# Side-chain swaps in a minibinder for an alpha/beta fold hydrolase

The target was an alpha/beta fold hydrolase from Enterobacteriaceae, possibly a single domain of it.

Target sequence: MNTIYERGASPFIPGFELRDVVLENGIMLRVAIGGSGAPLVMLHGHPQNHVTWRKVAPELAKYYTVILPDLRGYGDSSKPASDETHRPYSKRVMANDIVMLMNALQIQTFSFIGDG

Starting binder: MIIMVSDPNRIYMYDDKEGKFFILEKDENGRVVSMREVSKDEASKPNLPKLKEMFKIRKRVKKILSR

Computed backbone of the complex, before any changes:
């Protein structure tokens, strides 16, 4: 069972709602969600947060359900103490976090773009 | 750049920066239980139409951000 906290409208991205999603591994991810249609996850790069997509997300939300998480260690998501340097996590860790997030949102198939 | 395409049973991952391709297996609960490096052909052929769509989205994103 996953816990989702509704946090209201995004102050930065028109038409998007904020949620805090506690994953099965105990990590909490801040997520902005908006639009309708096929799910599209967009991941910010180091050292940014999901607001980096603010110019793009409203346009894409016309065609996709756009999902913008803060990756672990960034923004308003959990910052495990063992990674105080904010280095990028391994691809496996990132992929697993995103899969757990999408399971918590009850989304089984999705597309993903990451900025490296 | 990293691109991933997910289906009910697998994730196909393409990391162009490292020149590496991966398949991640999901269990019946949708959790990732393994990750293995694979050839480019094995990673790309099952998902070519979706992959092409993702590259188009990437190009559109880059144009908007460059304005």
């Amino acid at each position: 069972m996953n816990t989702i906290y509704e946090r209201g409208a995004s102050p930065f991205i028109p038409g998007f709602e904020l949620r805090d999603v506690v994953l099965e591994n105990g990590i909490m991810l801040r997520v902005a969600i908006g639009g309708s249609g096929a799910p599209l996850v967009m991941l910010h790069g180091h050292p940014q947060n999901h607001v980096t997509w603010r110019k793009v997300a409203p346009e894409l939300a016309k065609y996709y359900t756009v999902i913008l998480p803060d990756l672990r260690g960034y923004g308003d998501s959990s910052k495990p103490a063992s990674d105080e340097t904010h280095r990028p996590y391994s691809k496996r860790v990132m992929a697993n976090d995103i899969v757990m997030l999408m399971n918590a949102l009850q989304i089984q198939t999705f597309s993903f773009i990451g900025d490296g | 750049m990293i691109i991933m395409v997910s289906d009910p049973n697998r994730i196909y991952m393409y990391d162009d920066k490292e020149g590496k391709f991966f398949i991640l297996e999901k269990d019946e609960n949708g959790r990732v239980v393994s990750m293995r490096e694979v050839s480019k052909d094995e990673a790309s052929k099952p998902n070519l139409p979706k992959l092409k769509e993702m590259f188009k989205i990437r190009k559109r994103v880059k144009k908007i951000l460059s304005r």

Every structure and binding outcome below was predicted from a model of the interface rather than measured.

## The binder's sheet and its surroundings

The first candidate swapped the binder's methionine 4 to phenylalanine, methionine 13 to phenylalanine, arginine 31 to lysine and arginine 36 to lysine. In the model, it appeared no better or worse at binding than the starting design, which remained the reference. In the first strand, Phe4 kept the backbone hydrogen bonding and side-chain contact with the target's Phe112 but lost its Ala95. Phe13 still lay against the target's Lys91, Lys31 gave up a salt bridge to its Glu24, and position 36 stayed clear. Together, these fairly conservative swaps seemed tolerated.

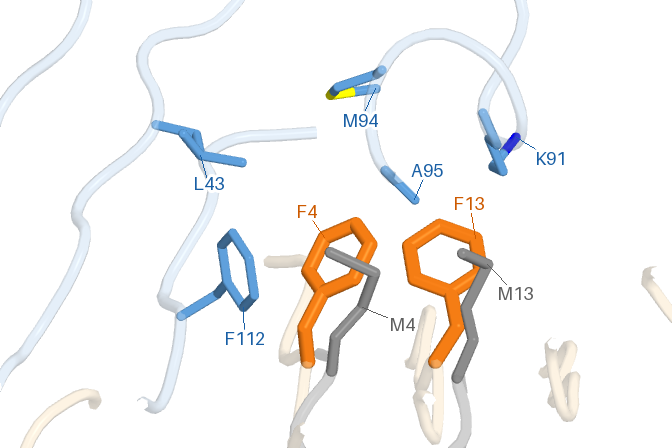
Methionines 4 and 13 to phenylalanine near the target's Lys91, Ala95 and Phe112, with old side chains gray, new ones orange and target residues blue. The close-ups each come from a single predicted structure, whose polar contacts are dashed; the description keeps to bonds found in a majority of the models.

Following a swap of lysine 17 to arginine, the complex was predicted to be about equally stable, and the reference stood. This loop residue had made no lasting contact, whereas arginine formed a salt bridge with the target's Asp115 and a hydrogen bond to its Gly116 backbone. Such polar contacts compete with water, which may explain the lack of gain.

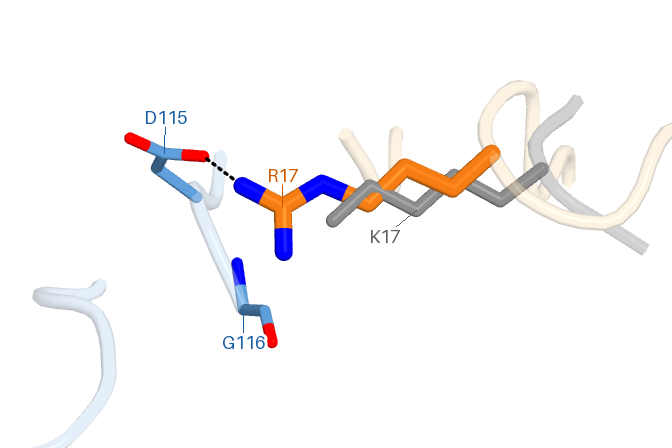
Lysine 17 to arginine beside the target's Asp115 and Gly116.

Introducing arginine 58 to alanine brought no real shift in predicted binding, so it was not retained. Both side chains, in the binder's second helix, only grazed the target's Ile113. Elsewhere, the binder's Ile2 gained the target's Met94 and Phe112, while the binder's Ile57 lost the target's Leu40.

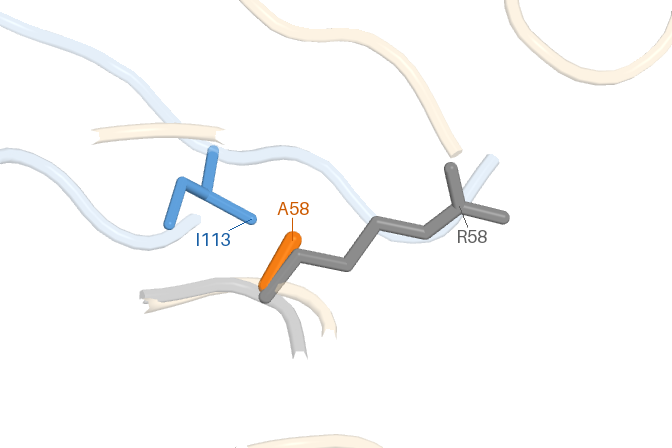
Arginine 58 to alanine near the target's Ile113.

When aspartate 7 to valine, isoleucine 11 to valine, lysine 17 to arginine and proline 49 to glutamate were introduced together, the model showed tighter binding. This candidate became the reference. Val7, at the end of the first strand, brushed the target's Gln108 and Thr109, which aspartate had not steadily reached. Position 11 remained marginally in touch with the target's Val99, and positions 17 and 49 made no lasting contact. These small differences did not explain the gain or single out any swap.

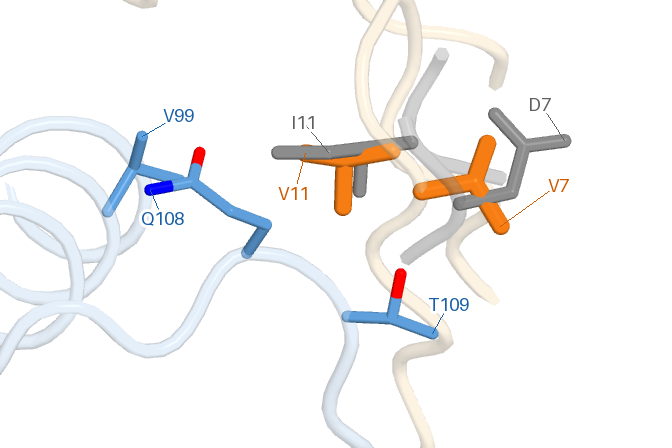
Isoleucine 11 to valine and aspartate 7 to valine near the target's Val99, Gln108 and Thr109.

In the computational screen, combining isoleucine 2 to leucine, valine 7 to proline, glutamate 18 to serine and glutamate 53 to alanine was predicted to weaken binding greatly. It was discarded, and the model could not place it reliably. In the reference, Ile2 had paired with the target's Gly114, Glu18 had formed a salt bridge with its Lys91, and Glu53 had hydrogen-bonded to its Tyr64. Removing those carboxylates or putting proline in a strand could have contributed, but the effects were inseparable.

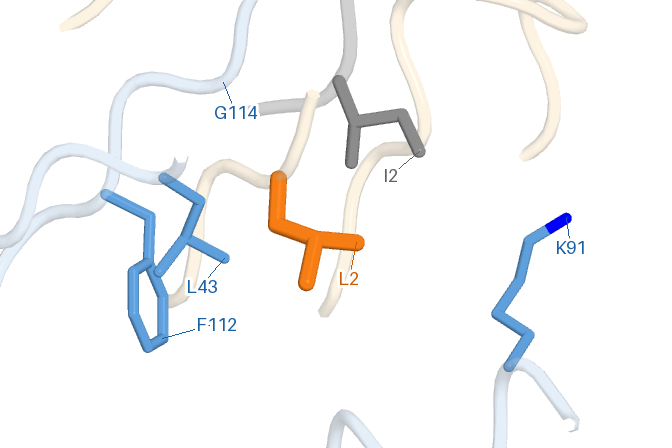
Isoleucine 2 to leucine among the target's Leu43, Lys91, Phe112 and Gly114.

## The binder's second helix

Tried on the current reference, arginine 58 to alanine appeared in the model to leave the binder better at binding, and was carried forward. Alanine sat against the target's Ile113, which arginine had only skimmed. The binder's Val61 gained the target's Met42 and Trp53, and the binder's Leu65 also reached that tryptophan, although its Ile57 lost the target's Leu40 and Leu60. A small, helix-favoring residue probably let the helix settle differently on this nonpolar surface. Its earlier neutral result suggested that the benefit depended on the surrounding sequence.

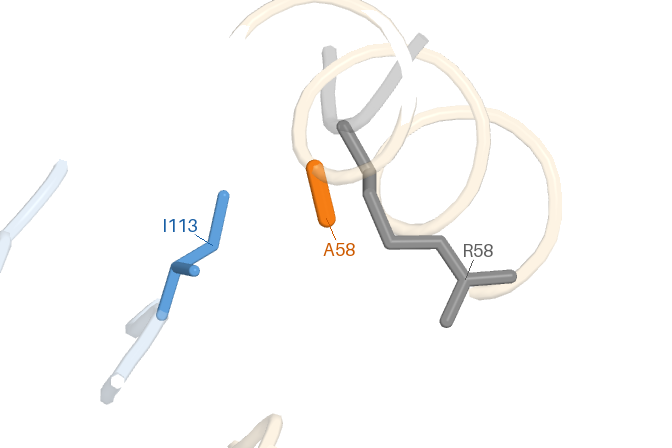
Arginine 58 to alanine beside the target's Ile113.

After a swap of methionine 54 to alanine, the modelled complex was less stable, and the reference was kept. Methionine had spanned the target's Leu40, Ser111 and Ile113, while alanine scarcely reached the last of these. The binder's Ile57 recovered its lost contacts, but this part of the helix apparently needed a longer side chain.

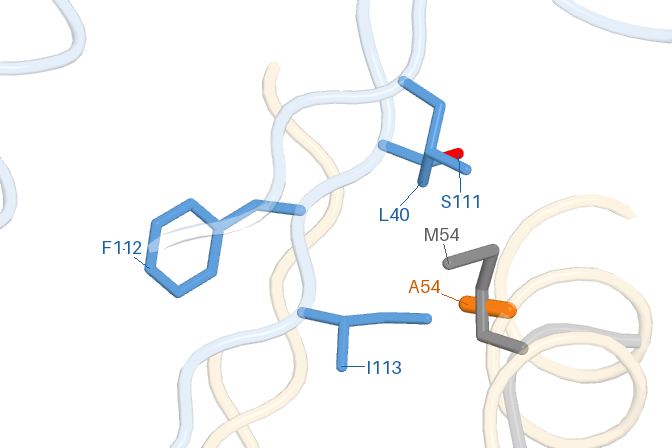
Methionine 54 to alanine facing the target's Leu40, Ser111, Phe112 and Ile113.

Changing leucine 48 to glycine brought a decline in predicted binding and was not adopted. Neither residue made lasting contact with the target. Glycine is flexible and a poor helix former, so the cost may have arisen within the binder.

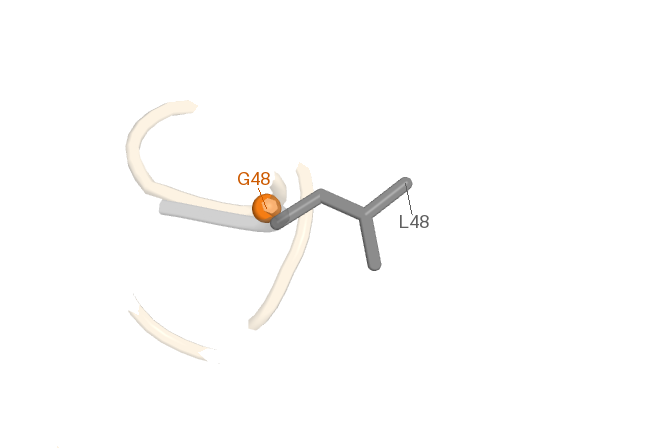
Leucine 48 to glycine, with no target residue close enough to draw.

With lysine 59 to arginine, predicted binding held roughly steady, and the reference was unchanged. The swap preserved a positive charge at a helical position that did not engage the target. Renewed contact between the binder's Ile57 and the target's Leu60 brought no evident benefit.

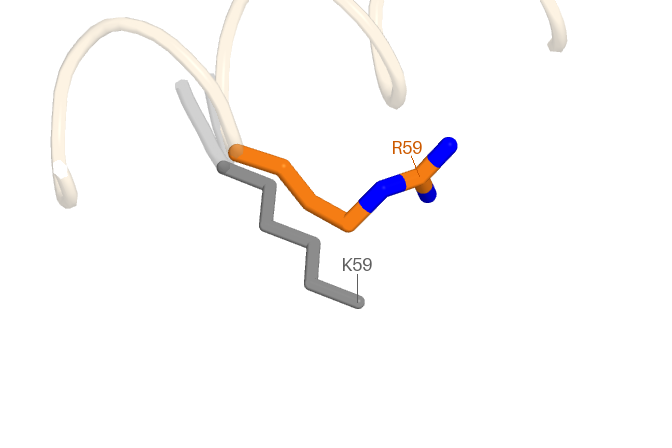
Lysine 59 to arginine, with no target residue within drawing range.

The combination of methionine 4 to glutamate, proline 8 to leucine, methionine 54 to isoleucine and isoleucine 57 to glycine was predicted to weaken binding severely. It yielded no trustworthy bound structure and was dropped. Met4 had rested on the target's Met94, Ala95 and Phe112, and Ile57 on its Tyr64 and Ile113. Placing a charge in the first patch and stripping a side chain from the second were plausible causes, though the other swaps could also have mattered.

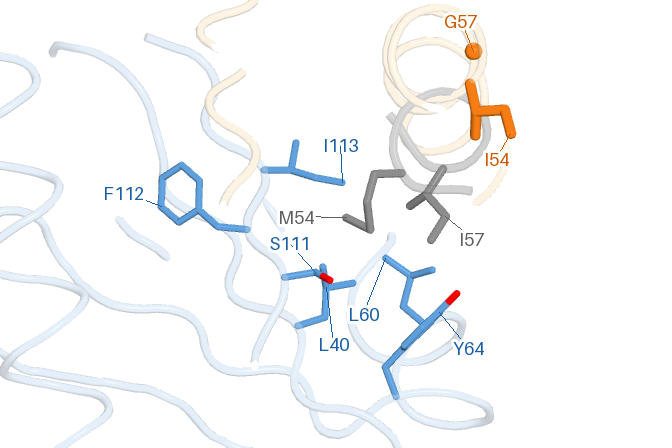
Methionine 54 to isoleucine and isoleucine 57 to glycine, laid onto the reference pose near the target's Leu40, Leu60, Tyr64 and Ile113.

## The binder's first and third strands

In the model, isoleucine 2 to glutamine appeared to leave the binder far worse at binding, so isoleucine stayed. Glutamine preserved the backbone hydrogen bonding to the target's Gly114 but lost the side-chain contacts with its Lys91, Met94 and Phe112. The binder's Met4 also parted from the target's Met94. Strand pairing was apparently insufficient without a nonpolar side chain here.

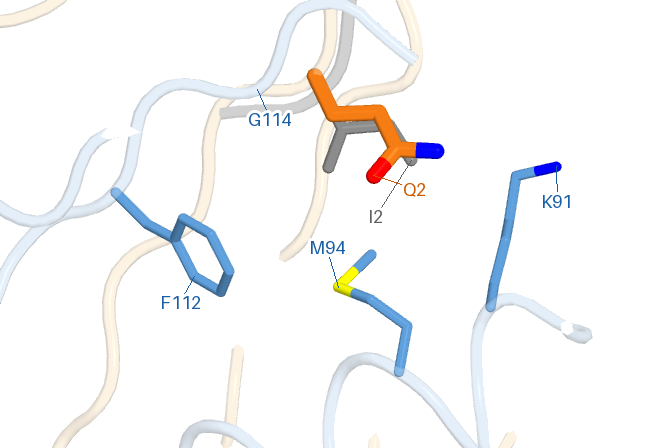
Isoleucine 2 to glutamine among the target's Lys91, Met94, Phe112 and Gly114.

Following leucine 24 to phenylalanine, the predicted complex was much less stable, and the swap was rejected. Leucine, in the third strand, had only brushed the target's Ala95, whereas the ring pressed against its Lys91, Arg92 and Ala95. However, the binder's Ile2 and Met4 both lost the target's Met94, and Ile2 lost its Lys91 too. The added bulk may have propped the sheet away from more valuable contacts.

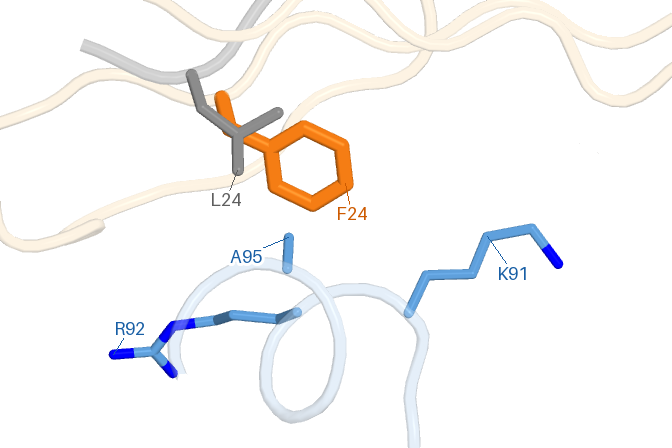
Leucine 24 to phenylalanine beside the target's Lys91, Arg92 and Ala95.

Introducing methionine 4 to threonine produced a steep decline in predicted binding, leaving the reference in place. Threonine stayed against the target's Phe112 and added a hydrogen bond to its backbone, but no longer reached the target's Met94 or Ala95. The binder's Ile2 also lost packing. Since phenylalanine had been tolerated in the first candidate, the position seemed to need nonpolar bulk more than methionine itself.

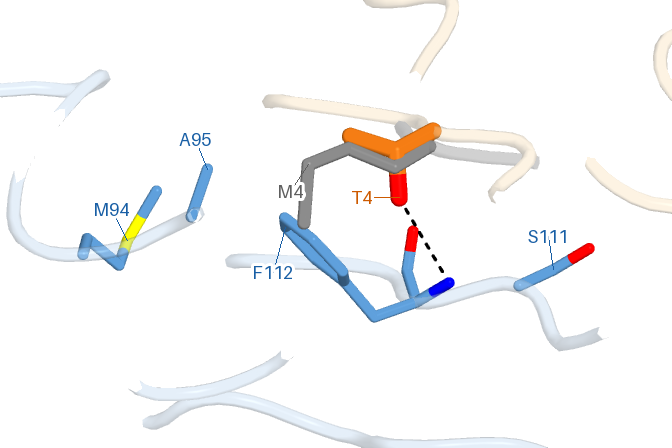
Methionine 4 to threonine near the target's Met94, Ala95, Ser111 and Phe112.

When lysine 26 to arginine was introduced, the model showed much looser binding, and lysine was retained. Arginine kept the contact with the target's Val99 and added a hydrogen bond to its Gln108 backbone. Meanwhile, the binder's Met4 lost the target's Met94, and the binder's Gly30 lost a backbone hydrogen bond to the target's Asn103. A shift of the sheet might account for this, though the penalty was large for so mild a swap.

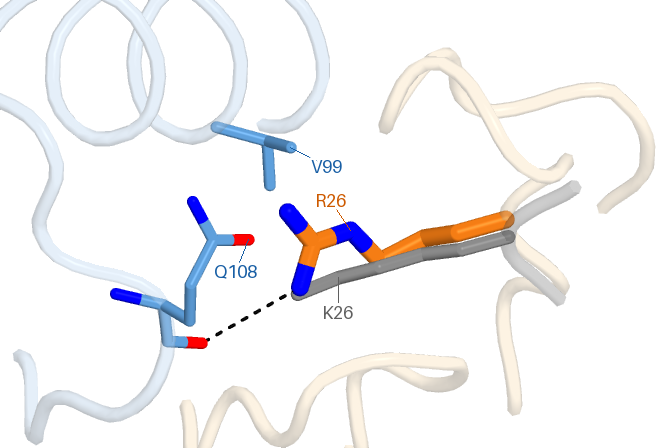
Lysine 26 to arginine near the target's Val99 and Gln108.

## The helix tip and the sheet surface

In the screen, serine 66 to asparagine was predicted to strengthen binding, and this candidate became the reference. Neither residue, just beyond the second helix, held any contact with the target. The binder's Arg17 came to lie against the target's Gly116, and the binder's Met54 exchanged the target's Leu40 for its Tyr64. These distant changes offered no clear explanation.

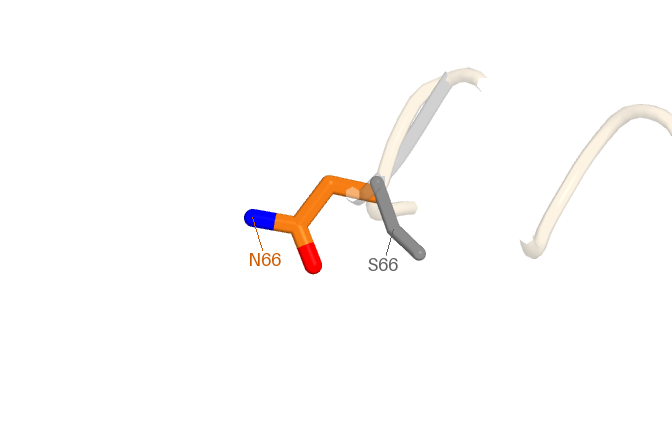
Serine 66 to asparagine, with no target residue near enough to show.

Together, valine 5 to isoleucine, aspartate 15 to glycine, asparagine 29 to histidine and serine 34 to lysine appeared in the model to leave the binder far worse at binding. None was kept. Gly15 lost aspartate's salt bridge and packing with the target's Lys91, although the binder's Asp16 formed a replacement bridge. Positions 5 and 34 remained peripheral, and His29 lost a faint contact with the target's Asn103. The binder's Ile2 also lost its packing, suggesting a disturbed sheet, but no single swap could be blamed.

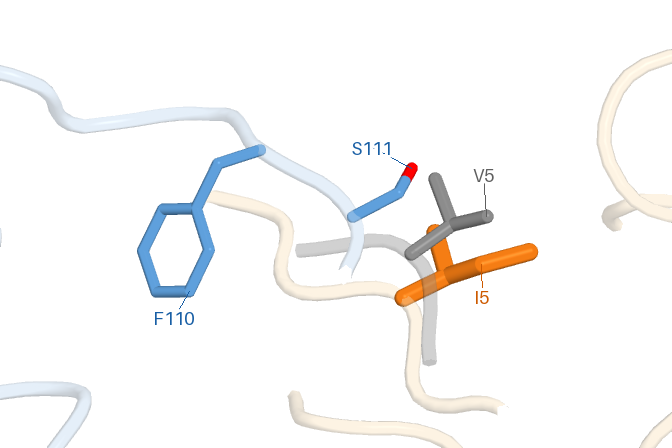
Valine 5 to isoleucine near the target's Phe110 and Ser111.

Following valine 11 to leucine, methionine 13 to phenylalanine, valine 61 to leucine and leucine 65 to lysine, the modelled complex was far less stable, and the reference stood. Leu11 stayed marginal, while Phe13 added the target's Met94 and Leu61 added its Leu60. Lys65 traded leucine's packing against the target's Trp53, Lys55 and Val56 for a hydrogen bond to its Gln48 and a salt bridge to its Asp115. The binder's Ile2, Met4 and Phe22 also lost contacts. The new interactions apparently failed to compensate, though individual contributions were unresolved.

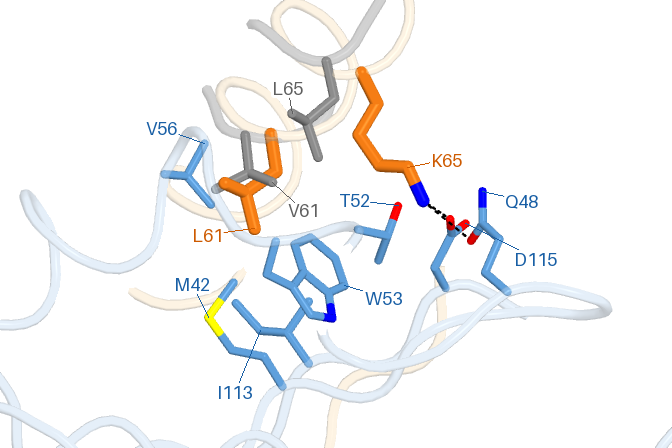
Valine 61 to leucine and leucine 65 to lysine near the target's Met42, Gln48, Trp53, Val56 and Asp115.

## What the target asked of a binder

The best design carried aspartate 7 to valine, isoleucine 11 to valine, lysine 17 to arginine, proline 49 to glutamate, arginine 58 to alanine and serine 66 to asparagine. It had a confidently modelled interface and was predicted to bind far better than the starting design.

Final binder: MIIMVSVPNRVYMYDDREGKFFILEKDENGRVVSMREVSKDEASKPNLEKLKEMFKIAKRVKKILNR

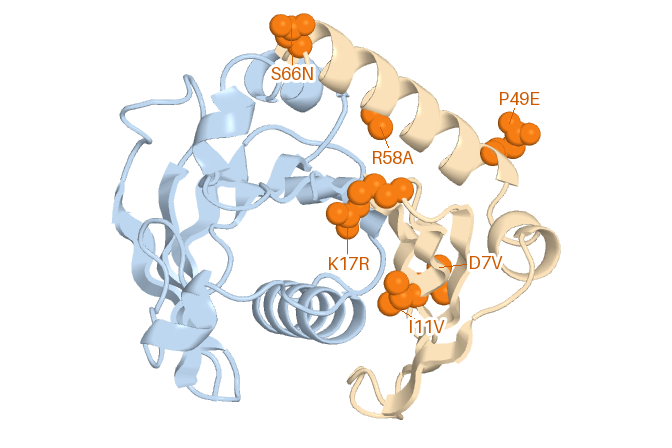
The final complex, with the target pale blue, the binder pale orange and side chains that differ from the start as orange spheres.

The predictions favored a binder strand pairing through positions 2, 4 and 6 with the target's Gly114, Phe112 and Phe110. Positions 2 and 4 needed sizeable nonpolar side chains, which in the best design both reached the target's Met94. That design also surrounded the target's Lys91 with nonpolar Met13, Phe22 and Met35 and acidic Asp15 and Glu18, although these were not tested singly.

On the binder's helix, the predictions favored a long nonpolar residue at 54 and, in the improved sequence, alanine at 58, both against the target's Ile113. The binder's Ile57, Val61, Ile64 and Leu65 extended this nonpolar face across the target's Tyr64, Leu60, Val56 and Trp53.

They disfavored glutamine at binder position 2, threonine at 4, phenylalanine at 24, arginine at 26, glycine at 48 and alanine at 54. Above all, they argued against gaining a hydrogen bond or a bulkier contact at the expense of the first strand's nonpolar packing.